# Designing a minibinder against an arginine-rich helical site

An arginine projects from the middle of this site, with more arginines around it and an isoleucine close by. The target was the lysozyme inhibitor LprI-like N-terminal domain-containing protein from Candidatus Glomeribacter gigasporarum, and the binder was a 94-residue helical miniprotein. All structures and binding effects here were computed, and none was measured.

Target sequence: MTQCAASKARAPDRELNQLYLDIRKQYRDDPVFLNALRRAQRAWIRFRETQIKMKYPEAPDAYGSSFSMCRNGYLEALTRARTATLKEWQSGAEEGDVCAGSIRHQAAENAGEEKAKSR

Starting binder: SELAEAKKVLTSEEAIKKLAKENPFKLAAKRSVALDALEEARKKLGLKSSNSPEAQAFEKGLEALENVEYDPEKIAENAAEIAKNFNELFKIIQ

This is the structural model for those sequences.
């Protein structure tokens, strides 16, 4: 009963958290990147909270009866945008992308799975 | 201060549980503030390159806290251990 409602309210946050953990596993042999990722994610979590306060700086009763719905919708939108950004590291960069930075090229990601497909 | 408020919550099992239910996103932000402060203190105090018992305890405590950074449900389930760990780490850095 209450767990089902809580899961729906937490689904975007749970998805982001799982993606973050998956990226940490995928890049576990790159400690420089992992340190940068950890710090960037902590900064983003703080940013999410302050951005909510920027949009809704007043006490909740200043915004009417729809406040919770509006705030949660904005929170969800921010969280989904961050997930989309981090998915770039999971998906990898196309070969020849000279702007990839720390994102691994798909050839490195393809070593095990793409070899199996090409058999 | 932002850090002082984060410390007040994160060193109290009851405050962690309460905030995890009321606003888990704010709890996550306070954990981010506290962990960043602990890592900055580690750097300034040279703890990562030290073999002292305090430095070893500090690194062990940070690793223990890092695993649940983005999972408020696990934070609530482990609130007593989390509060104890944060309290110990903040004592090490004063």
């Amino acid at each position: 009963m209450t767990q089902c409602a809580a899961s729906k309210a937490r689904a975007p946050d749970r998805e982001l958290n799982q993606l973050y953990l998956d990226i940490r596993k995928q890049y576990r042999d790159d400690p420089v990147f992992l340190n940068a990722l950890r710090r960037a994610q902590r900064a983003w979590i703080r940013f999410r909270e302050t951005q909510i306060k920027m949009k809704y700086p007043e006490a909740p009763d200043a915004y009417g009866s729809s406040f919770s719905m509006c705030r949660n919708g904005y929170l969800e939108a921010l969280t989904r945008a961050r997930t989309a950004t981090l998915k770039e590291w999971q998906s990898g960069a196309e070969e020849g992308d000279v702007c990839a930075g720390s994102i691994r090229h798909q050839a490195a990601e393809n070593a095990g799975e793409e070899k199996a497909k090409s058999r | 201060s932002e850090l002082a408020e984060a410390k007040k919550v994160l060193t109290s099992e009851e405050a962690i549980k309460k905030l995890a239910k009321e606003n888990p996103f704010k709890l996550a932000a306070k954990r981010s503030v506290a962990l960043d402060a602990l890592e900055e203190a580690r750097k300034k105090l040279g703890l990562k390159s030290s073999n002292s018992p305090e430095a070893q305890a500090f690194e062990k405590g940070l690793e223990a806290l890092e695993n649940v950074e983005y999972d408020p449900e696990k934070i609530a389930e482990n609130a007593a251990e989390i509060a104890k760990n944060f309290n110990e780490l903040f004592k090490i850095i004063q």

Each variant was made from the best design so far and compared with it. Substitutions always refer to the binder.

## Helix 3 and the target's central arginines

In D36->H + E69->L, the original D36 had formed a salt bridge with target R42, while loop residue E69 had only grazed target Y20. The variant was predicted to be strongly affinity-lowering. No reliable pose emerged. Both substitutions removed negative charge, which plausibly mattered against so positive a surface.

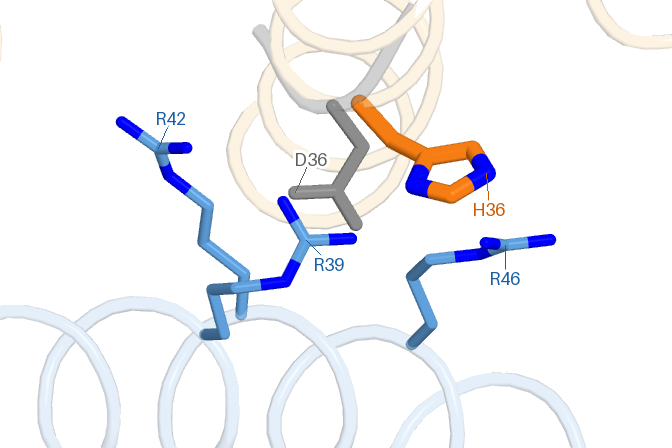
D36->H overlaid on the earlier pose near target R39, R42 and R46, with the old side chain gray, the new one orange and target residues blue. Dashes in these pictures mark polar contacts in a single prediction; only those that persist from model to model count as bonds in the text.

S32->D + E69->N replaced a serine lying against target R42 and R46, along with the same lightly engaged glutamate. The computed outcome was a greatly destabilized complex, with no dependable pose. An acid beside arginines looks attractive, but aspartate may have been too large or too costly to bury there.

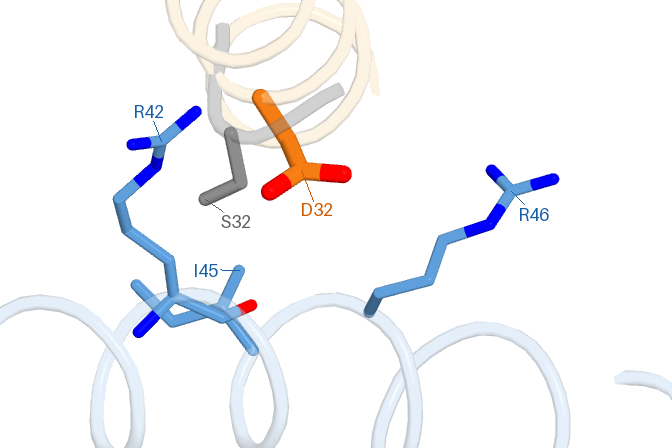
S32->D beside target R42, I45 and R46.

S32->H + E66->S changed that serine again, plus a helix 4 glutamate resting on target R38. The predicted effect was much weaker binding. The binder could not be placed with confidence. Crowding by the histidine ring or loss of the acid could have been responsible.

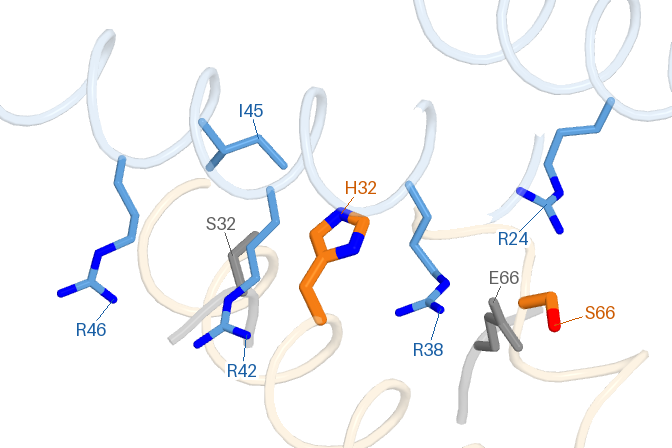
S32->H + E66->S with target R24, R38, R42, I45 and R46.

N51->D + A76->L + I82->V altered a loop position and two helix 5 positions, none in steady contact with the target. Predicted affinity stayed about the same, and the starting design was retained. The new side chains also stayed clear of the target, which probably explained the indifference.

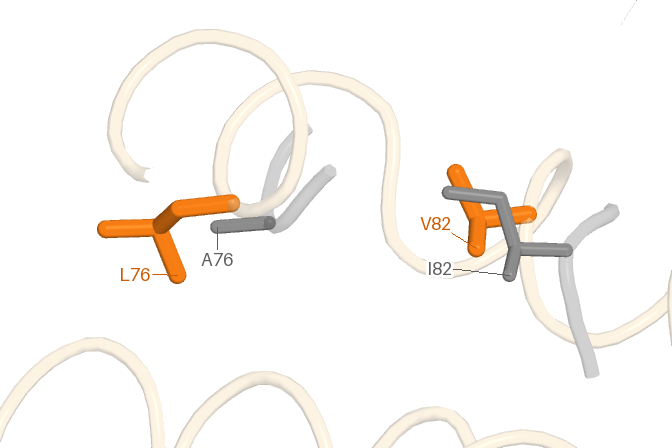
A76->L + I82->V, with no target residue near enough to draw.

In A28->K + D36->N, the alanine had brushed target I45 and the aspartate had paired with target R42. The variant was predicted to be sharply affinity-lowering and had no trustworthy pose. Adding a cation while neutralizing an acid likely worsened the charge match.

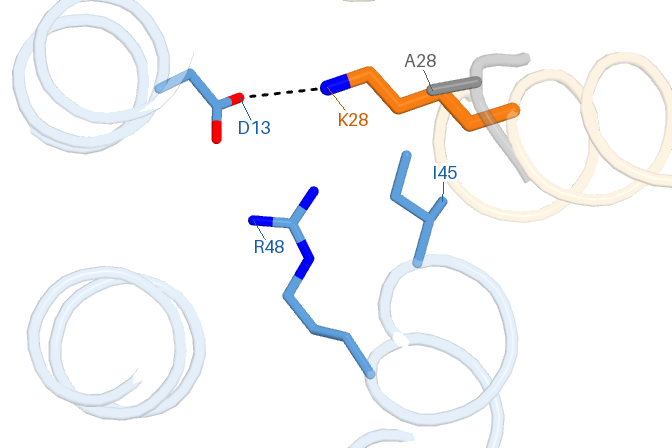
A28->K near target D13, I45 and R48.

A29->D + V33->L + E39->Q changed residues that had, respectively, touched target E49, rested on target R46, and formed salt bridges with target R38, R39 and R42. The modelled complex was heavily destabilized, and its pose was uncertain. D29 may have repelled E49, and Q39 could not form salt bridges, but the effects were not separable.

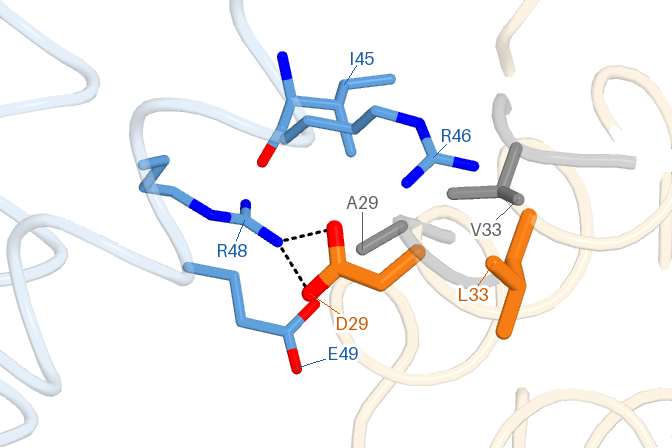
A29->D + V33->L facing target I45, R46, R48 and E49.

## Along helix 3 and toward the target's R10 and R14

In N23->D + F25->Y, the asparagine had barely reached target E49 and R71, while the phenylalanine had packed against target D13, R48 and L75. Binding was predicted to get stronger, and both substitutions were carried forward. D23 formed a salt bridge with R71, despite lying near the like-charged E49. Y25 kept the ring's contacts and added target R10. Either gain could have helped.

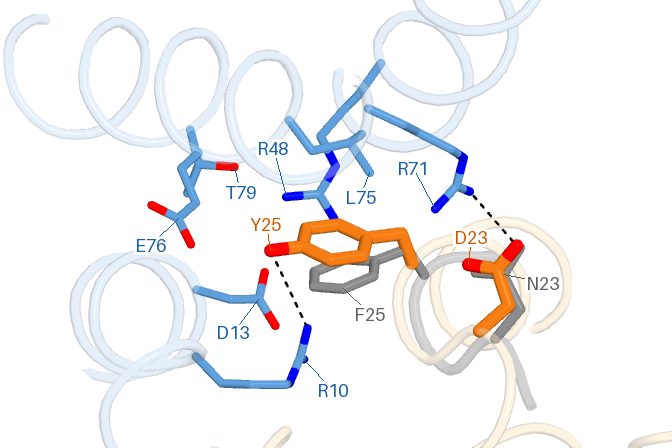
N23->D + F25->Y among target R10, D13, R48, R71 and L75.

A28->S + L35->F replaced the alanine near target I45 and a leucine lying on target R42. Predicted affinity fell steeply. With no credible pose, the cause remained open, though a rigid ring may have fitted poorly against R42.

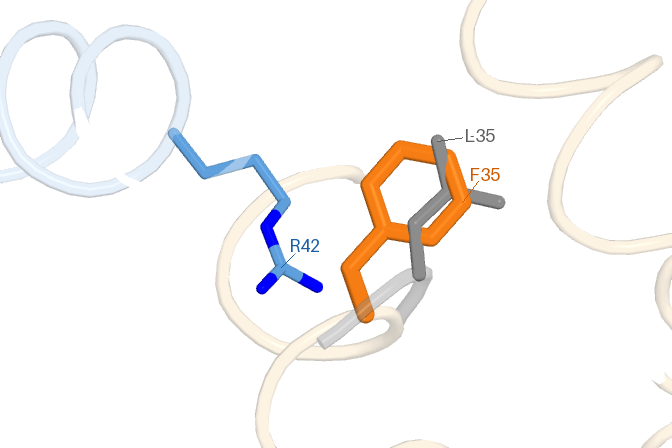
L35->F next to target R42.

L35->M + E73->D + I82->V changed the same leucine and two helix 5 residues that had no steady target contact in the best design so far. The variant was computed to be affinity-enhancing, and all three substitutions were kept. M35 still packed on target R42, and D73 formed salt bridges with target R10 and R14, as E73 had in the starting design.

Elsewhere, binder S32 gained a hydrogen bond to the R42 backbone and binder Y70 gained one to target N17. Binder D36 stopped packing on R42, and binder R31 came close to that like charge. The restored salt bridges and flexible methionine were plausible contributors, while V82 had already appeared in a neutral variant.

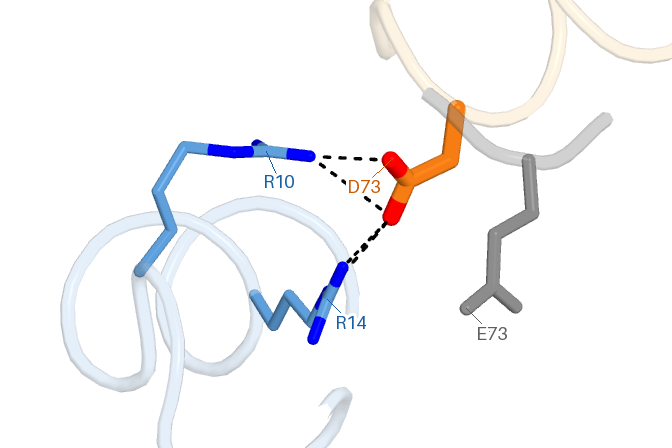
E73->D with target R10 and R14, the old binder overlaid on the new pose.

## The loop at position 70 and the facing side of helix 3

In K26->R + S32->A + Y70->A, the lysine had touched target E49, and the serine had contacted target R42 and R46. The tyrosine had packed on target N17, Y20, Q41 and I45, hydrogen-bonding to N17 and Q41. The predicted outcome was a less stable complex. R26 still touched E49, and A32 traded its backbone hydrogen bond for packing on I45. A70 scarcely reached I45, so the missing ring was the likeliest cost.

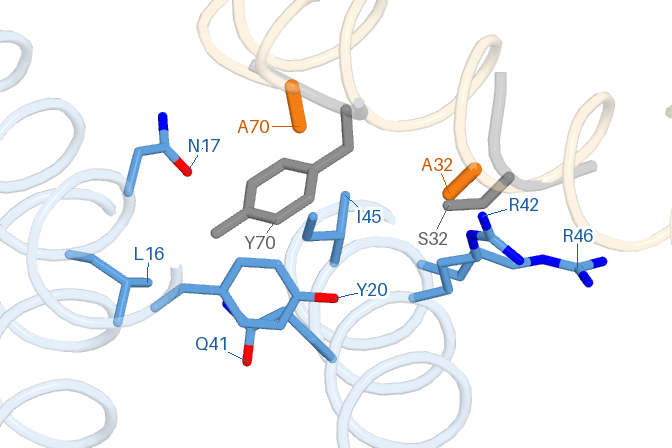
S32->A + Y70->A with target N17, Y20, Q41, R42, I45 and R46.

Y25->F + Y70->F + D73->K removed the hydroxyls from the tyrosines at the target's R10/R48 and N17/Q41 patches, and reversed the charge paired with target R10 and R14. Binding was expected to get far weaker. F25 lost R10, F70 kept much of its packing without the hydrogen bonds, and K73 hardly touched either arginine. Charge reversal seemed the strongest suspect, although it was not tested alone.

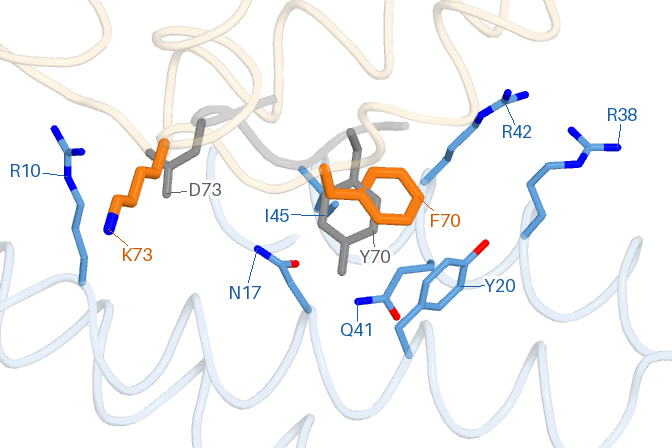
Y70->F + D73->K near target R10, N17, Y20, Q41 and I45.

In A28->K + A29->G + E69->Y, A28 had skimmed target I45, A29 had rested on target E49, and E69 had grazed target Y20, L21 and R24. Modelled affinity dropped greatly, and the pose shifted. K28 paired with target D13, hydrogen-bonded to N17 and packed on I45, but approached the positive R48. G29 made only faint contact and Y69 none that held. Binder K26 left E49, and S32 lost its hydrogen bond. The lysine's gains apparently could not offset the disturbed packing.

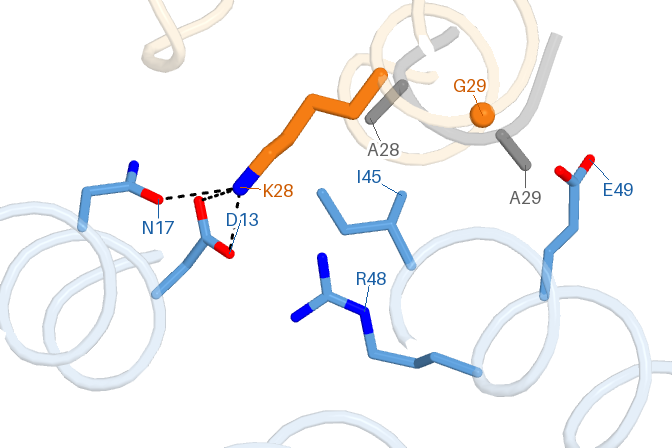
A28->K + A29->G with target D13, N17, I45, R48 and E49.

A28->K + M35->L revisited the alanine beside target I45 and returned the methionine on target R42 to leucine. The variant was predicted to be affinity-lowering. K28 made the same contacts, including the close approach to target R48, and L35 still lay on R42. Binder D36 regained its packing, but the S32 and Y70 hydrogen bonds that had arrived with M35 disappeared. This hinted that methionine seated the interface better, though the lysine may have shared the blame.

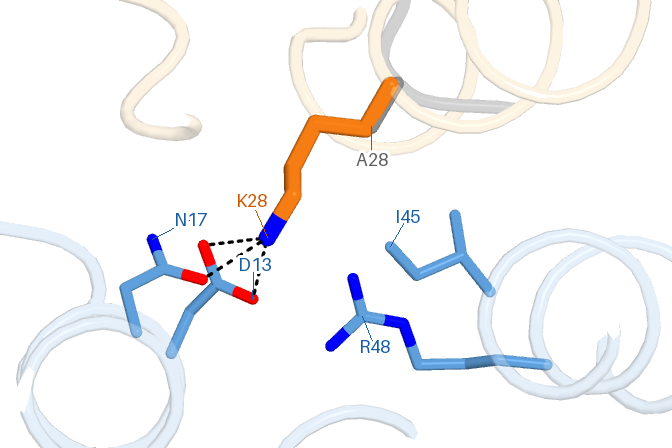
A28->K among target D13, N17, I45 and R48.

A28->V + Y70->R + K74->M changed that alanine, the tyrosine spanning target N17, Y20, Q41 and I45, and a lysine just touching target L21. The computed complex was much less stable and adopted a different pose. V28 packed on I45, M74 had no steady partner, and R70 ended up near target R48 and R71. Exchanging an aromatic anchor for a cation probably unseated the binder.

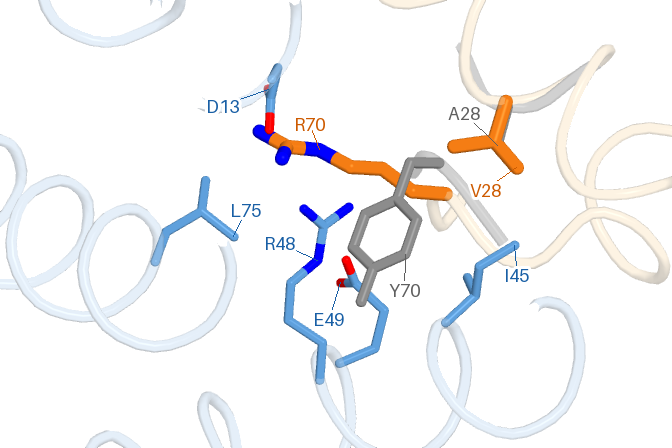
A28->V + Y70->R with target D13, I45, R48, E49 and L75, the old binder overlaid on the new pose.

In R31->A + Y70->F, the arginine had sat near the like-charged target R42, and the tyrosine had hydrogen-bonded to target N17 and Q41. The predicted effect was stronger binding, and both substitutions were adopted. A31 made no steady contact. F70 packed on target Y20, R38, Q41, R42 and I45, with its backbone hydrogen-bonded to N17.

Binder E69 gained a salt bridge to R42 as binder E66 lost one, while S32 lost its hydrogen bond and D71 its packing on N17. Relieved repulsion and broader ring packing were both plausible causes. Since F70 had also appeared in a much poorer variant, it could not be credited alone.

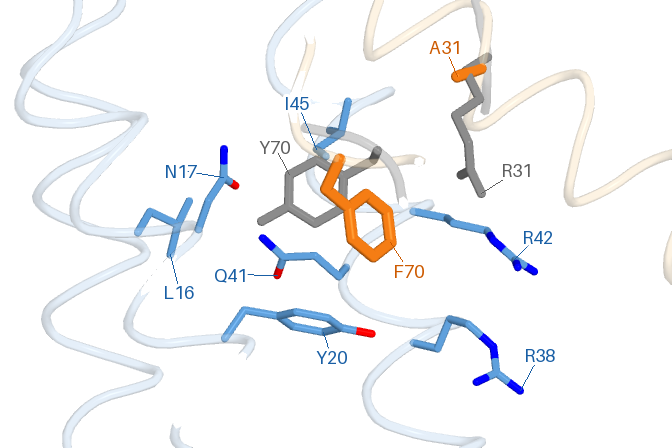
R31->A + Y70->F with target N17, Y20, R38, Q41, R42 and I45.

S32->R + D71->Y + D73->H replaced the serine against target R42 and R46, an aspartate barely meeting target N17, and the aspartate paired with target R10 and R14. Predicted affinity weakened greatly, and the pose moved. R32 hydrogen-bonded with R42 but brought like charges together. Y71 packed on target D13, R14 and N17, and H73 merely rested on R10. Binder E66 picked up target Y20 and R24, while binder E2 and D23 lost their salt bridges. The added contacts apparently did not repay the poorer charge match.

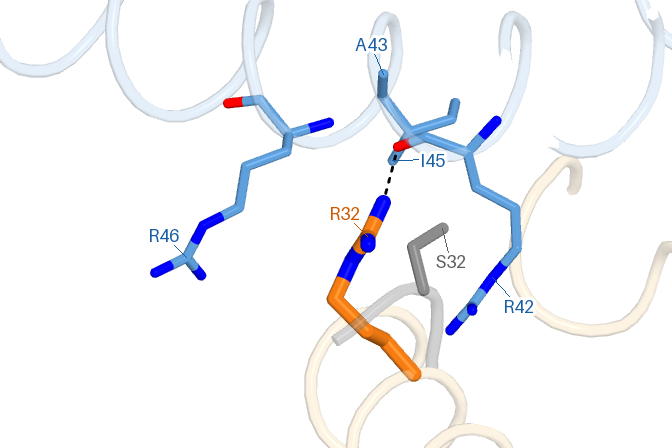
S32->R against target R42, A43, I45 and R46.

## What this target wants from a binder

The best design overall carried N23->D + F25->Y + R31->A + L35->M + Y70->F + E73->D + I82->V. It was predicted to bind far better than the start, with a confidently modelled interface.

Final binder: SELAEAKKVLTSEEAIKKLAKEDPYKLAAKASVAMDALEEARKKLGLKSSNSPEAQAFEKGLEALENVEFDPDKIAENAAEVAKNFNELFKIIQ

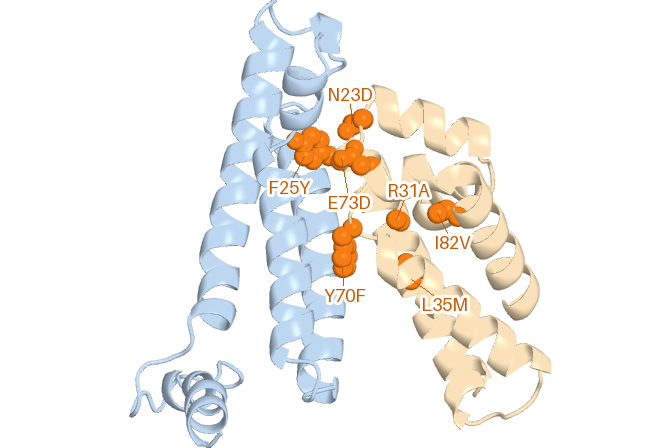
The final complex, with the target pale blue, the binder pale orange and side chains that differ from the start as orange spheres.

The predictions favored acids facing the target's arginines. Binder D36, E39 and E69 surrounded R42, with D36 and E2 pairing with R46 and E39 also reaching R39. Binder E66 met R38, D73 met R10 and R14, and D23 met R71.

They also favored aromatic rings at two binder positions: tyrosine at 25, against target R10, D13, R48 and L75, and phenylalanine or tyrosine at 70, against target Y20, Q41 and I45. Between them, helix 3 fared best with small residues at 28, 29 and 32, and a flexible methionine at 35.

The predictions argued against enlarging positions 28 or 32, removing the acids at 36, 39 or 73, losing the ring at 70, and placing cations near the target's arginines. Because substitutions always came in groups, these preferences remain inferences.